# Designing an antibody Fv against a Nocardioides immunity protein

The binder covers a mostly helical surface rich in arginine and glutamate, with a short loop at one edge. This surface belongs to the immunity protein of a contact-dependent growth inhibition system from Nocardioides, and the sequence may represent just one domain.

Target sequence: MERARSDMPPTPEKTPALCQFLGAYLHQDWPIEFDDEWAALDRFIEESAELASHLPIEIESALGEHHAESDLRAFLVAQGCNYVPDPDKGGYRGWLTEIARRVEATLARDNRS

Starting Fv: VH: QVQLQESGPGLVKPSETLSLTCAVSGYSIRSFVSLGWIRQPPGKGLEWIGSIYNSGRTHYNPSLKSRVTISVDTSKNQFSLKLSSVTAADTAVYYCAGEDDSPPGFGNWGQGTLVTVSS VL: QSVLTQPPSVSAAPGQKVTISCSGSSSNIGSFPVSWYQQLPGTAPKLLIYDDNKRPSGIPDRFSGSKSGTSATLGITGLQTGDEADYYCGTLDTSGNTVFGGGTKLEIK

The two are predicted to dock like this:
């Protein structure tokens, strides 16, 4: 029992919003549940708006720590990501940047009401 | 009726800090997706300086980033630019601009203010 | 050196058609929507095209945009003397930075 050998609590995750989005919404069966990756993001924002609002800052931190696409892929797959971005459309870096942009737009719309 | 207006000194000495404020009227600055500063040296093209997002996240032009700070004062509905250690190469018209989500892109611009760096 | 490449100038007669190109890479135009800006002499830039090919309210349909791969194109038909301006393409890059083209001066002869 791997967990039973440690009395220390797990280190808090640096990217809890990414971890929840990737693991719970872009899981291994995500294409059955969602028409595309953006439908998955929209559902995450709808169901967990406060947590999702942290995505832009978490993404910026992740992009600053992982420069190569292979490093980004390894980091995101470890968080449970089963979506594979088109490498000809900016790969993981481009995809994460677009996630941040979409969340920022939602925050701006919420502040107009 | 969204309006953006730059203000600040038009003349700055070399090695000092260029400091500008953009006042926004007719719209809350919290409703923009991002707020940006763009400059244009006389007779030349547009150069993006940096942007600050609704989340507080900032991005700065890599060629300038060590010298740039962009900040927001929501209570005054204003945002600002500080560019440190200026030289004659920083002489330009400085624009503030706002990016909405519909449409995306910088849809709202100030009229621009010329800042001359002169010894 | 602008990240996005535009011709320095183009010219045409009133009533004619012109296109302005904007060339980038997979890390900018290939990944993100392109905007176009018109800058009339002595004025601030104005958003002309967004999302590659859409017009804000008030922009006439003789202005059009398109994108193919890592290149974008602004088209202007029925040229008028009031179209004489500098035109800039802009987009985001995969580092989250805004990038502009170097600008194209349109001269109406």
């Amino acid at each position: 029992m791997e967990r039973a050998r440690s009395d220390m609590p797990p280190t808090p995750e640096k990217t809890p919003a990414l971890c929840q989005f990737l693991g719970a919404y872009l899981h291994q069966d995500w294409p059955i549940e969602f028409d595309d990756e953006w439908a998955a993001l929209d559902r995450f924002i709808e169901e967990s708006a406060e947590l999702a609002s942290h995505l832009p800052i978490e993404i910026e931190s992740a992009l600053g720590e992982h420069h190569a696409e292979s490093d980004l892929r390894a980091f995101l797959v470890a968080q449970g990501c089963n979506y594979v971005p088109d490498p000809d459309k900016g790969g993981y870096r481009g995809w994460l940047t677009e996630i941040a942009r979409r969340v920022e737009a939602t925050l701006a719309r919420d502040n107009r009401s | 009726q969204v309006q953006l207006q730059e203000s600040g000194p038009g003349l700055v000495k070399p090695s000092e800090t260029l400091s500008l404020t953009c006042a926004v009227s007719g719209y809350s600055i919290r409703s923009f997706v991002s707020l940006g500063w763009i400059r244009q040296p006389p007779g030349k093209g547009l150069e993006w300086i940096g942007s600050i997002y609704n989340s507080g996240r900032t991005h700065y032009n890599p060629s300038l980033k060590s010298r740039v700070t962009i900040s927001v004062d929501t209570s005054k509905n204003q945002f600002s630019l500080k560019l440190s250690s200026v030289t004659a190469a920083d002489t330009a018209v400085y624009y503030c601009a706002g990016e909405d989500d519909s449409p995306p892109g910088f849809g709202n611009w100030g009229q621009g203010t010329l800042v001359t760096v002169s010894s | 050196q602008s990240v996005l490449t535009q011709p320095p100038s183009v010219s045409a007669a009133p009533g004619q058609k012109v296109t302005i190109s904007c060339s980038g890479s997979s890390s900018n135009i290939g990944s993100f929507p392109v905007s176009w800006y018109q800058q009339l002499p002595g004025t601030a830039p104005k958003l002309l095209i967004y999302d590659d090919n859409k017009r804000p309210s008030g922009i006439p349909d003789r202005f059009s945009g398109s994108k193919s791969g890592t290149s974008a194109t602004l088209g202007i038909t029925g040229l008028q003397t009031g179209d004489e301006a500098d035109y800039y393409c802009g987009t985001l890059d995969t580092s989250g930075n805004t990038v502009f083209g170097g600008g194209t001066k349109l001269e109406i002869k």

All structures and binding outcomes here are computed predictions, and none comes from an experiment.

Binder residues are labelled heavy or light, and numbering runs sequentially along each chain. Each variant is compared with the parent sequence, meaning the best design up to that point.

## Light S31A

Problem: What happens when light S31A removes a hydroxyl from CDR-L1?

Solution: The edit is predicted to be highly advantageous, and it enters the parent sequence. The serine hydrogen-bonds to the backbone of target K89 and G90, whereas alanine only grazes them. These contacts do not explain the gain, though one possibility is that the bonds fail to repay the cost of stripping water from the hydroxyl.

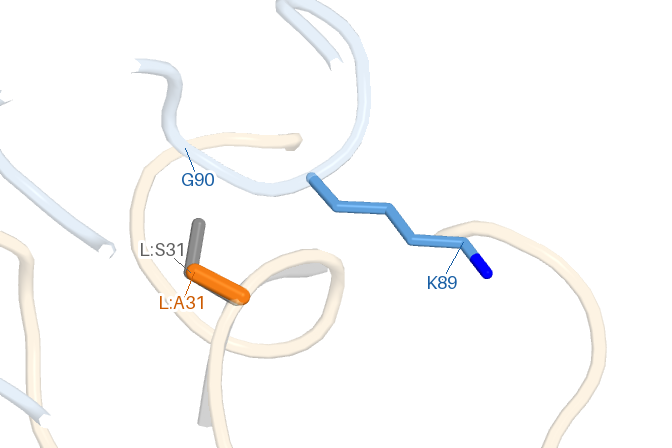
Light S31A beside target K89 and G90, with the old side chain in gray, the new one in orange and target residues in blue. The close-ups each come from a single predicted structure, whose polar contacts are dashed; the discussion ignores those that don't recur across predictions.

## Heavy T58I

Problem: Heavy T58I makes a CDR-H2 side chain more hydrophobic. How does the variant fare?

Solution: It is predicted to be strongly advantageous and becomes the parent sequence. Both threonine and isoleucine make only marginal contact with target E60, but their neighbours rearrange. Heavy N54 gives up a hydrogen bond to target N111 and now packs against target E104, bonding to its backbone through the side chain. Heavy S55 gains contact with target P56 while losing a backbone hydrogen bond to target E104. The benefit may therefore be indirect, arising from how the loop sits.

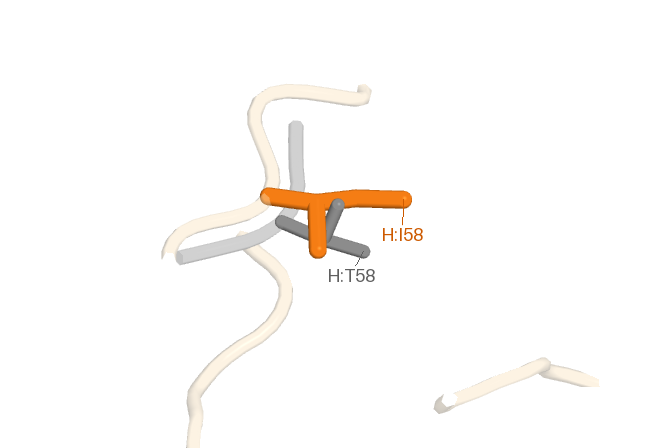
Heavy T58I, with no target residue near enough to be drawn.

## Heavy Y53E

Problem: What follows when heavy Y53E exchanges a CDR-H2 aromatic ring for an acid?

Solution: This edit is predicted to be severely damaging. The tyrosine hydrogen-bonds to target R101 and rests against target E104, while the variant has no reliable modelled placement. Glutamate could in principle pair with the arginine, but losing the ring and putting a negative charge beside target E104 probably cost more.

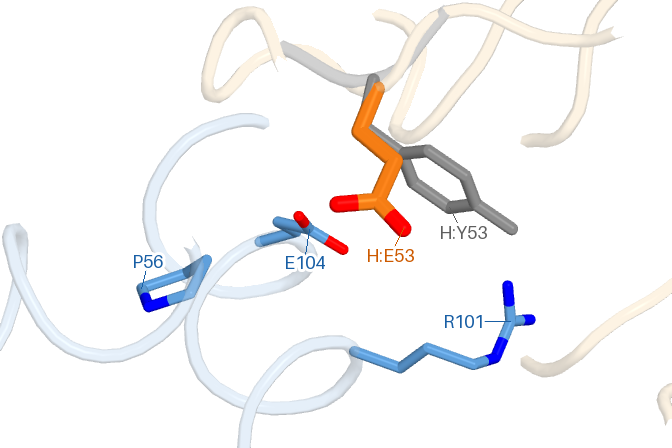
Heavy Y53E overlaid on the parent's pose, with target P56, R101 and E104.

## Heavy S31G

Problem: What is the effect of removing a CDR-H1 side chain with heavy S31G?

Solution: The change is predicted to be tolerated, with no clear gain, so the parent sequence keeps serine. Glycine loses the packing against target R112 but retains the backbone hydrogen bond to it. A bond made by the main chain can survive the loss of a side chain, which may be why little changes.

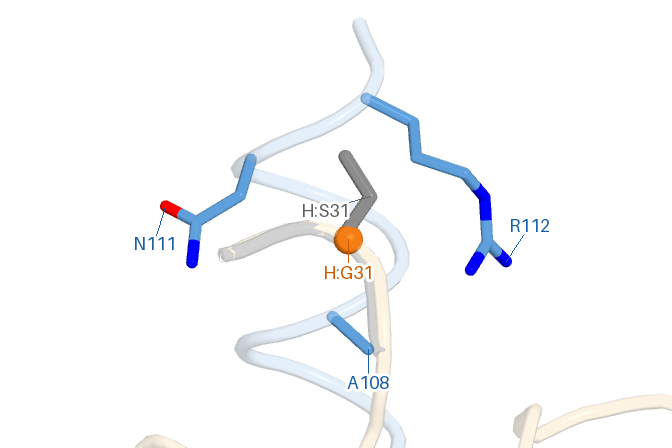
Heavy S31G with target A108, N111 and R112.

## Heavy V33W

Problem: How does the design respond to a larger hydrophobic residue in CDR-H1, heavy V33W?

Solution: Tryptophan is predicted to be very damaging. Valine lies against target E104 and A105, and after the edit the complex cannot be modelled with confidence. A compact side chain already reaches the helix here, so the indole probably has too little room.

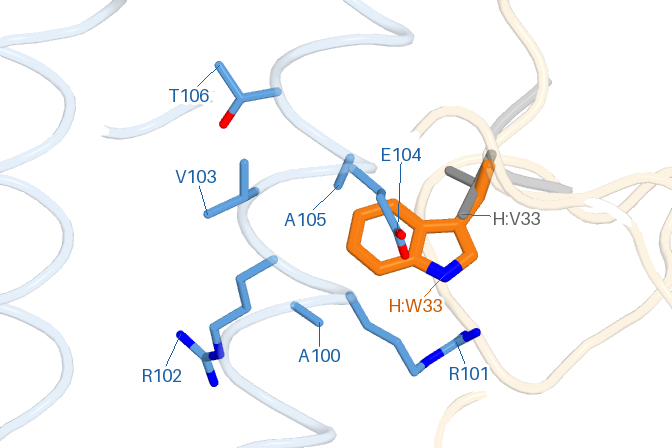
Heavy V33W superimposed on the parent's pose, with target residues A100 through T106.

## Heavy N54W

Problem: Heavy N54W replaces a CDR-H2 amide with an indole. What is the result?

Solution: The variant is predicted to be highly damaging. Asparagine hydrogen-bonds to the backbone of target E104 and packs against that residue and target L107. Tryptophan keeps the packing and extends it to target A108, but loses the bond. Heavy R30 also lets go of target N111, and heavy R57 of target P56. New light-chain contacts apparently do not compensate, suggesting that the bulky ring disturbs more than it adds.

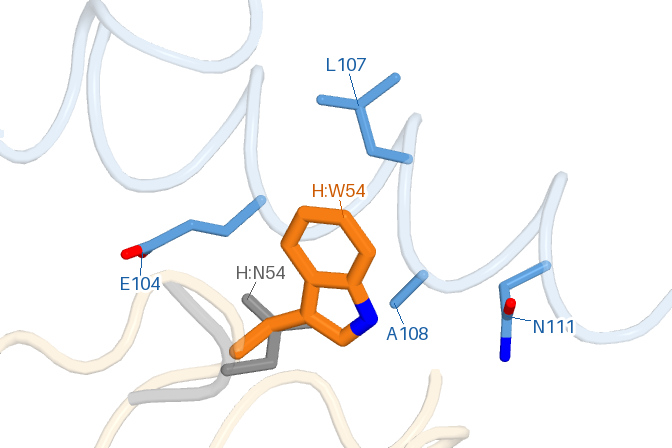
Heavy N54W with target E104, L107, A108 and N111.

## Heavy P104R

Problem: What does heavy P104R do by adding a long, positive side chain to CDR-H3?

Solution: It is predicted to be advantageous and is carried into the parent sequence. Proline scarcely reaches target R101, whereas arginine packs along it and forms a salt bridge with target E98. Heavy V33 and the backbone of heavy D100 also engage target R101, although light L92 loses it. The new pairings seem to outweigh the closeness of two positive charges.

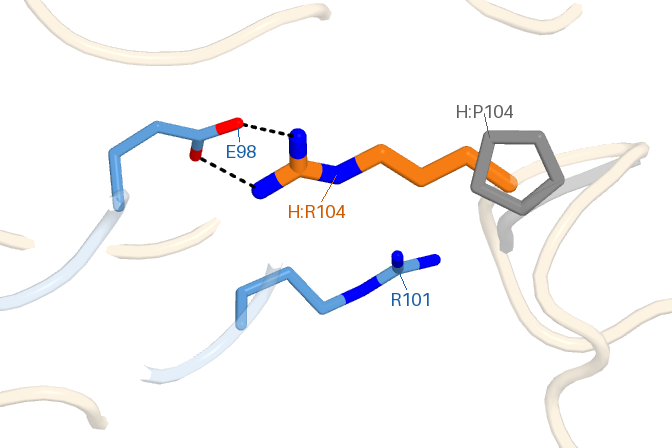
Heavy P104R with target E98 and R101.

## Heavy D101M

Problem: How does heavy D101M, which turns a CDR-H3 acid into a flexible nonpolar residue, affect the design?

Solution: Methionine is predicted to be severely damaging. The aspartate forms salt bridges with target R109 and R112 and packs against target A105 and R109. In the variant the binder shifts, methionine lands on target G23, and heavy Y27 and S31 lose contacts with target R112. The charge likely helps fix the Fv at this end of the helix.

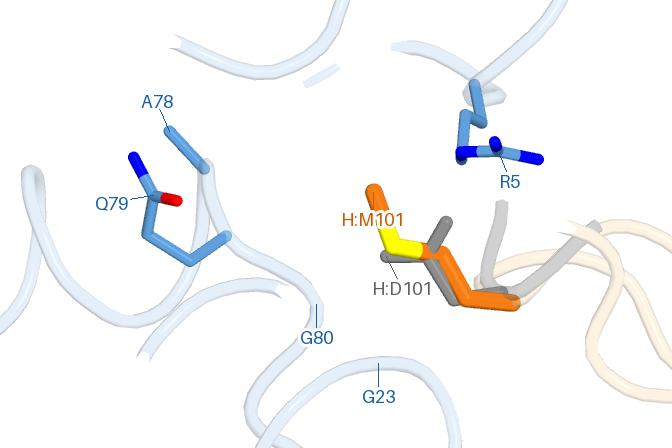
Heavy D101M with the parent overlaid on the new pose, alongside target R5, G23, A78, Q79 and G80.

## Heavy E99R

Problem: What comes of reversing a CDR-H3 charge with heavy E99R?

Solution: The reversal is predicted to be very damaging. Glutamate forms a salt bridge with target R101, and the arginine variant yields no dependable binding pose. It probably replaces attraction with repulsion, in a region where heavy R104 already sets a positive charge beside target R101.

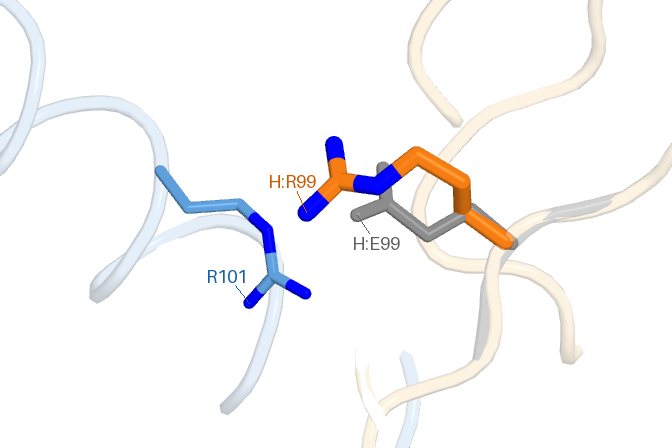
Heavy E99R placed on the parent's pose, with target R101.

## Light T94I

Problem: Light T94I swaps a hydroxyl for an ethyl group in CDR-L3. How does it compare?

Solution: Isoleucine is predicted to be tolerated, leaving the design about level, and is not adopted. Both residues lie against target G90, R93 and G94, and the variant adds a backbone hydrogen bond to target T97. Either branched side chain appears able to supply the packing.

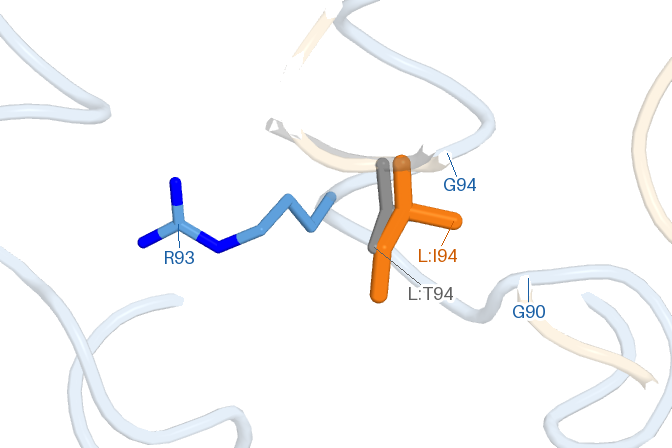
Light T94I with target G90, R93 and G94.

## Heavy D101Y

Problem: What happens when heavy D101Y puts a polar aromatic residue in CDR-H3?

Solution: This edit is predicted to be strongly damaging. No trustworthy pose emerges without the aspartate that bridges target R109 and R112. Methionine and tyrosine are both uncharged and larger than aspartate, so lost charge is the likely shared cause, though crowding may contribute.

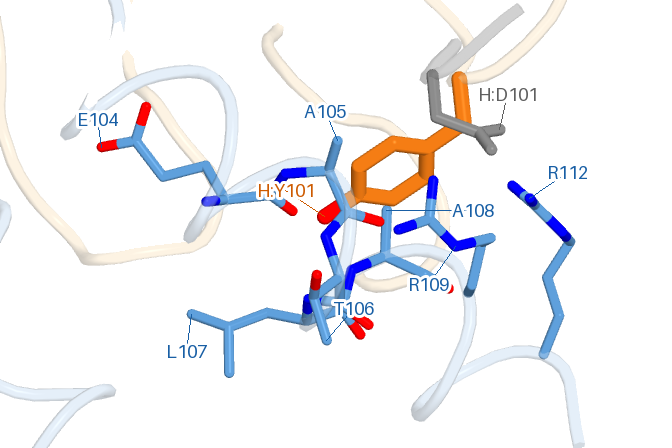
Heavy D101Y overlaid on the parent's pose, with target E104 through R109 and R112.

## Heavy S55D

Problem: How does the design take a negative charge in CDR-H2, introduced by heavy S55D?

Solution: Aspartate is predicted to be highly damaging. Serine fits against target P56 and E104 and hydrogen-bonds to the latter, while the variant cannot be placed reliably. Aspartate is larger, cannot normally donate that bond, and would likely repel the glutamate.

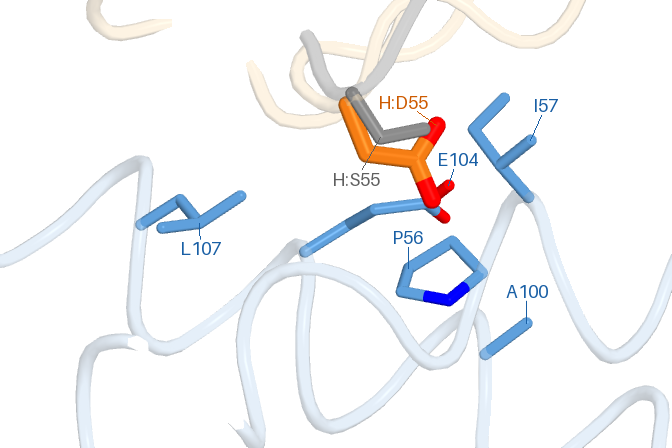
Heavy S55D superimposed on the parent's pose, with target P56, I57, A100, E104 and L107.

## Heavy S55Y

Problem: Heavy S55Y keeps a hydroxyl at this CDR-H2 position but mounts it on a ring. What is the effect?

Solution: The edit is predicted to be severely damaging. Tyrosine touches target L107, giving up serine's hydrogen bond to target E104 and its packing there and on target P56. Heavy V33 and N54 also lose packing on target E104, despite a new salt bridge between heavy R57 and target E60. Together with the aspartate variant, this suggests that the position needs a small hydrogen-bond donor.

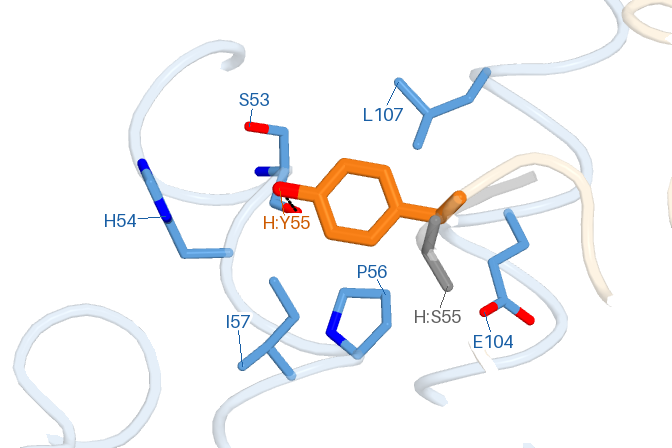
Heavy S55Y with target S53, H54, P56, I57, E104 and L107.

## Heavy R57S

Problem: What results when heavy R57S shortens and neutralizes a CDR-H2 side chain?

Solution: Serine is predicted to be damaging, and the parent sequence stands. Arginine lies across target E60 and E104 and forms a salt bridge with E104, while serine makes only a hydrogen bond to target E60. Heavy N54 and S55 gain hydrogen bonds but lose packing on target E104. This acidic patch seems better served by a long, positive residue.

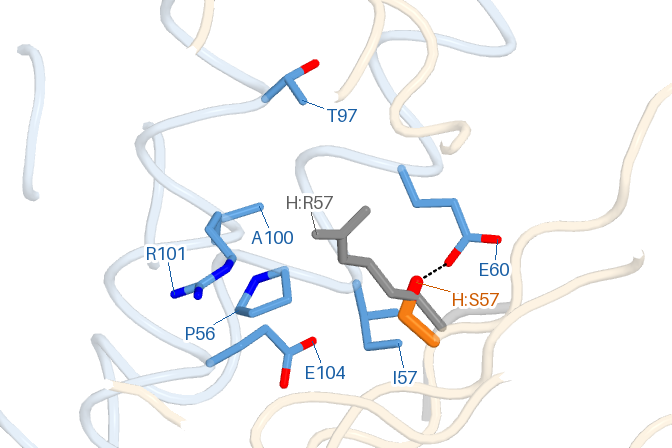
Heavy R57S with target P56, I57, E60, T97, A100, R101 and E104.

## Light S31A with heavy T58I/P104R

These three edits give the best design overall, which has a confidently modelled interface and is predicted to bind far better than the starting Fv.

Final Fv: VH: QVQLQESGPGLVKPSETLSLTCAVSGYSIRSFVSLGWIRQPPGKGLEWIGSIYNSGRIHYNPSLKSRVTISVDTSKNQFSLKLSSVTAADTAVYYCAGEDDSPRGFGNWGQGTLVTVSS VL: QSVLTQPPSVSAAPGQKVTISCSGSSSNIGAFPVSWYQQLPGTAPKLLIYDDNKRPSGIPDRFSGSKSGTSATLGITGLQTGDEADYYCGTLDTSGNTVFGGGTKLEIK

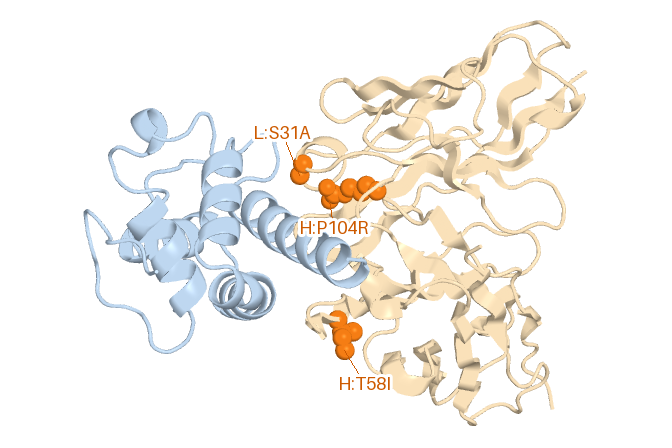
The final complex, with the target in pale blue, the binder in pale orange and side chains that differ from the start as orange spheres.

## What this target wants from a binder

The predictions favor charges matched to individual target residues. Acids suit heavy 99, facing target R101, and heavy 101, facing target R109 and R112. Arginines suit heavy 57, by target E60 and E104, and heavy 104, by target E98.

Around target E104, the models favor a close fit: compact valine at heavy 33, tyrosine at heavy 53, and small hydrogen-bond donors at heavy 54 and 55. They also prefer alanine at light 31 and isoleucine at heavy 58, although neither makes much direct contact. Heavy 31 accepts serine or glycine, and light 94 accepts threonine or isoleucine.

The edits to avoid, by these predictions, are bulky rings at heavy 33, 54 or 55, acids at heavy 53 or 55, and removal or reversal of the paired charges at heavy 57, 99 or 101.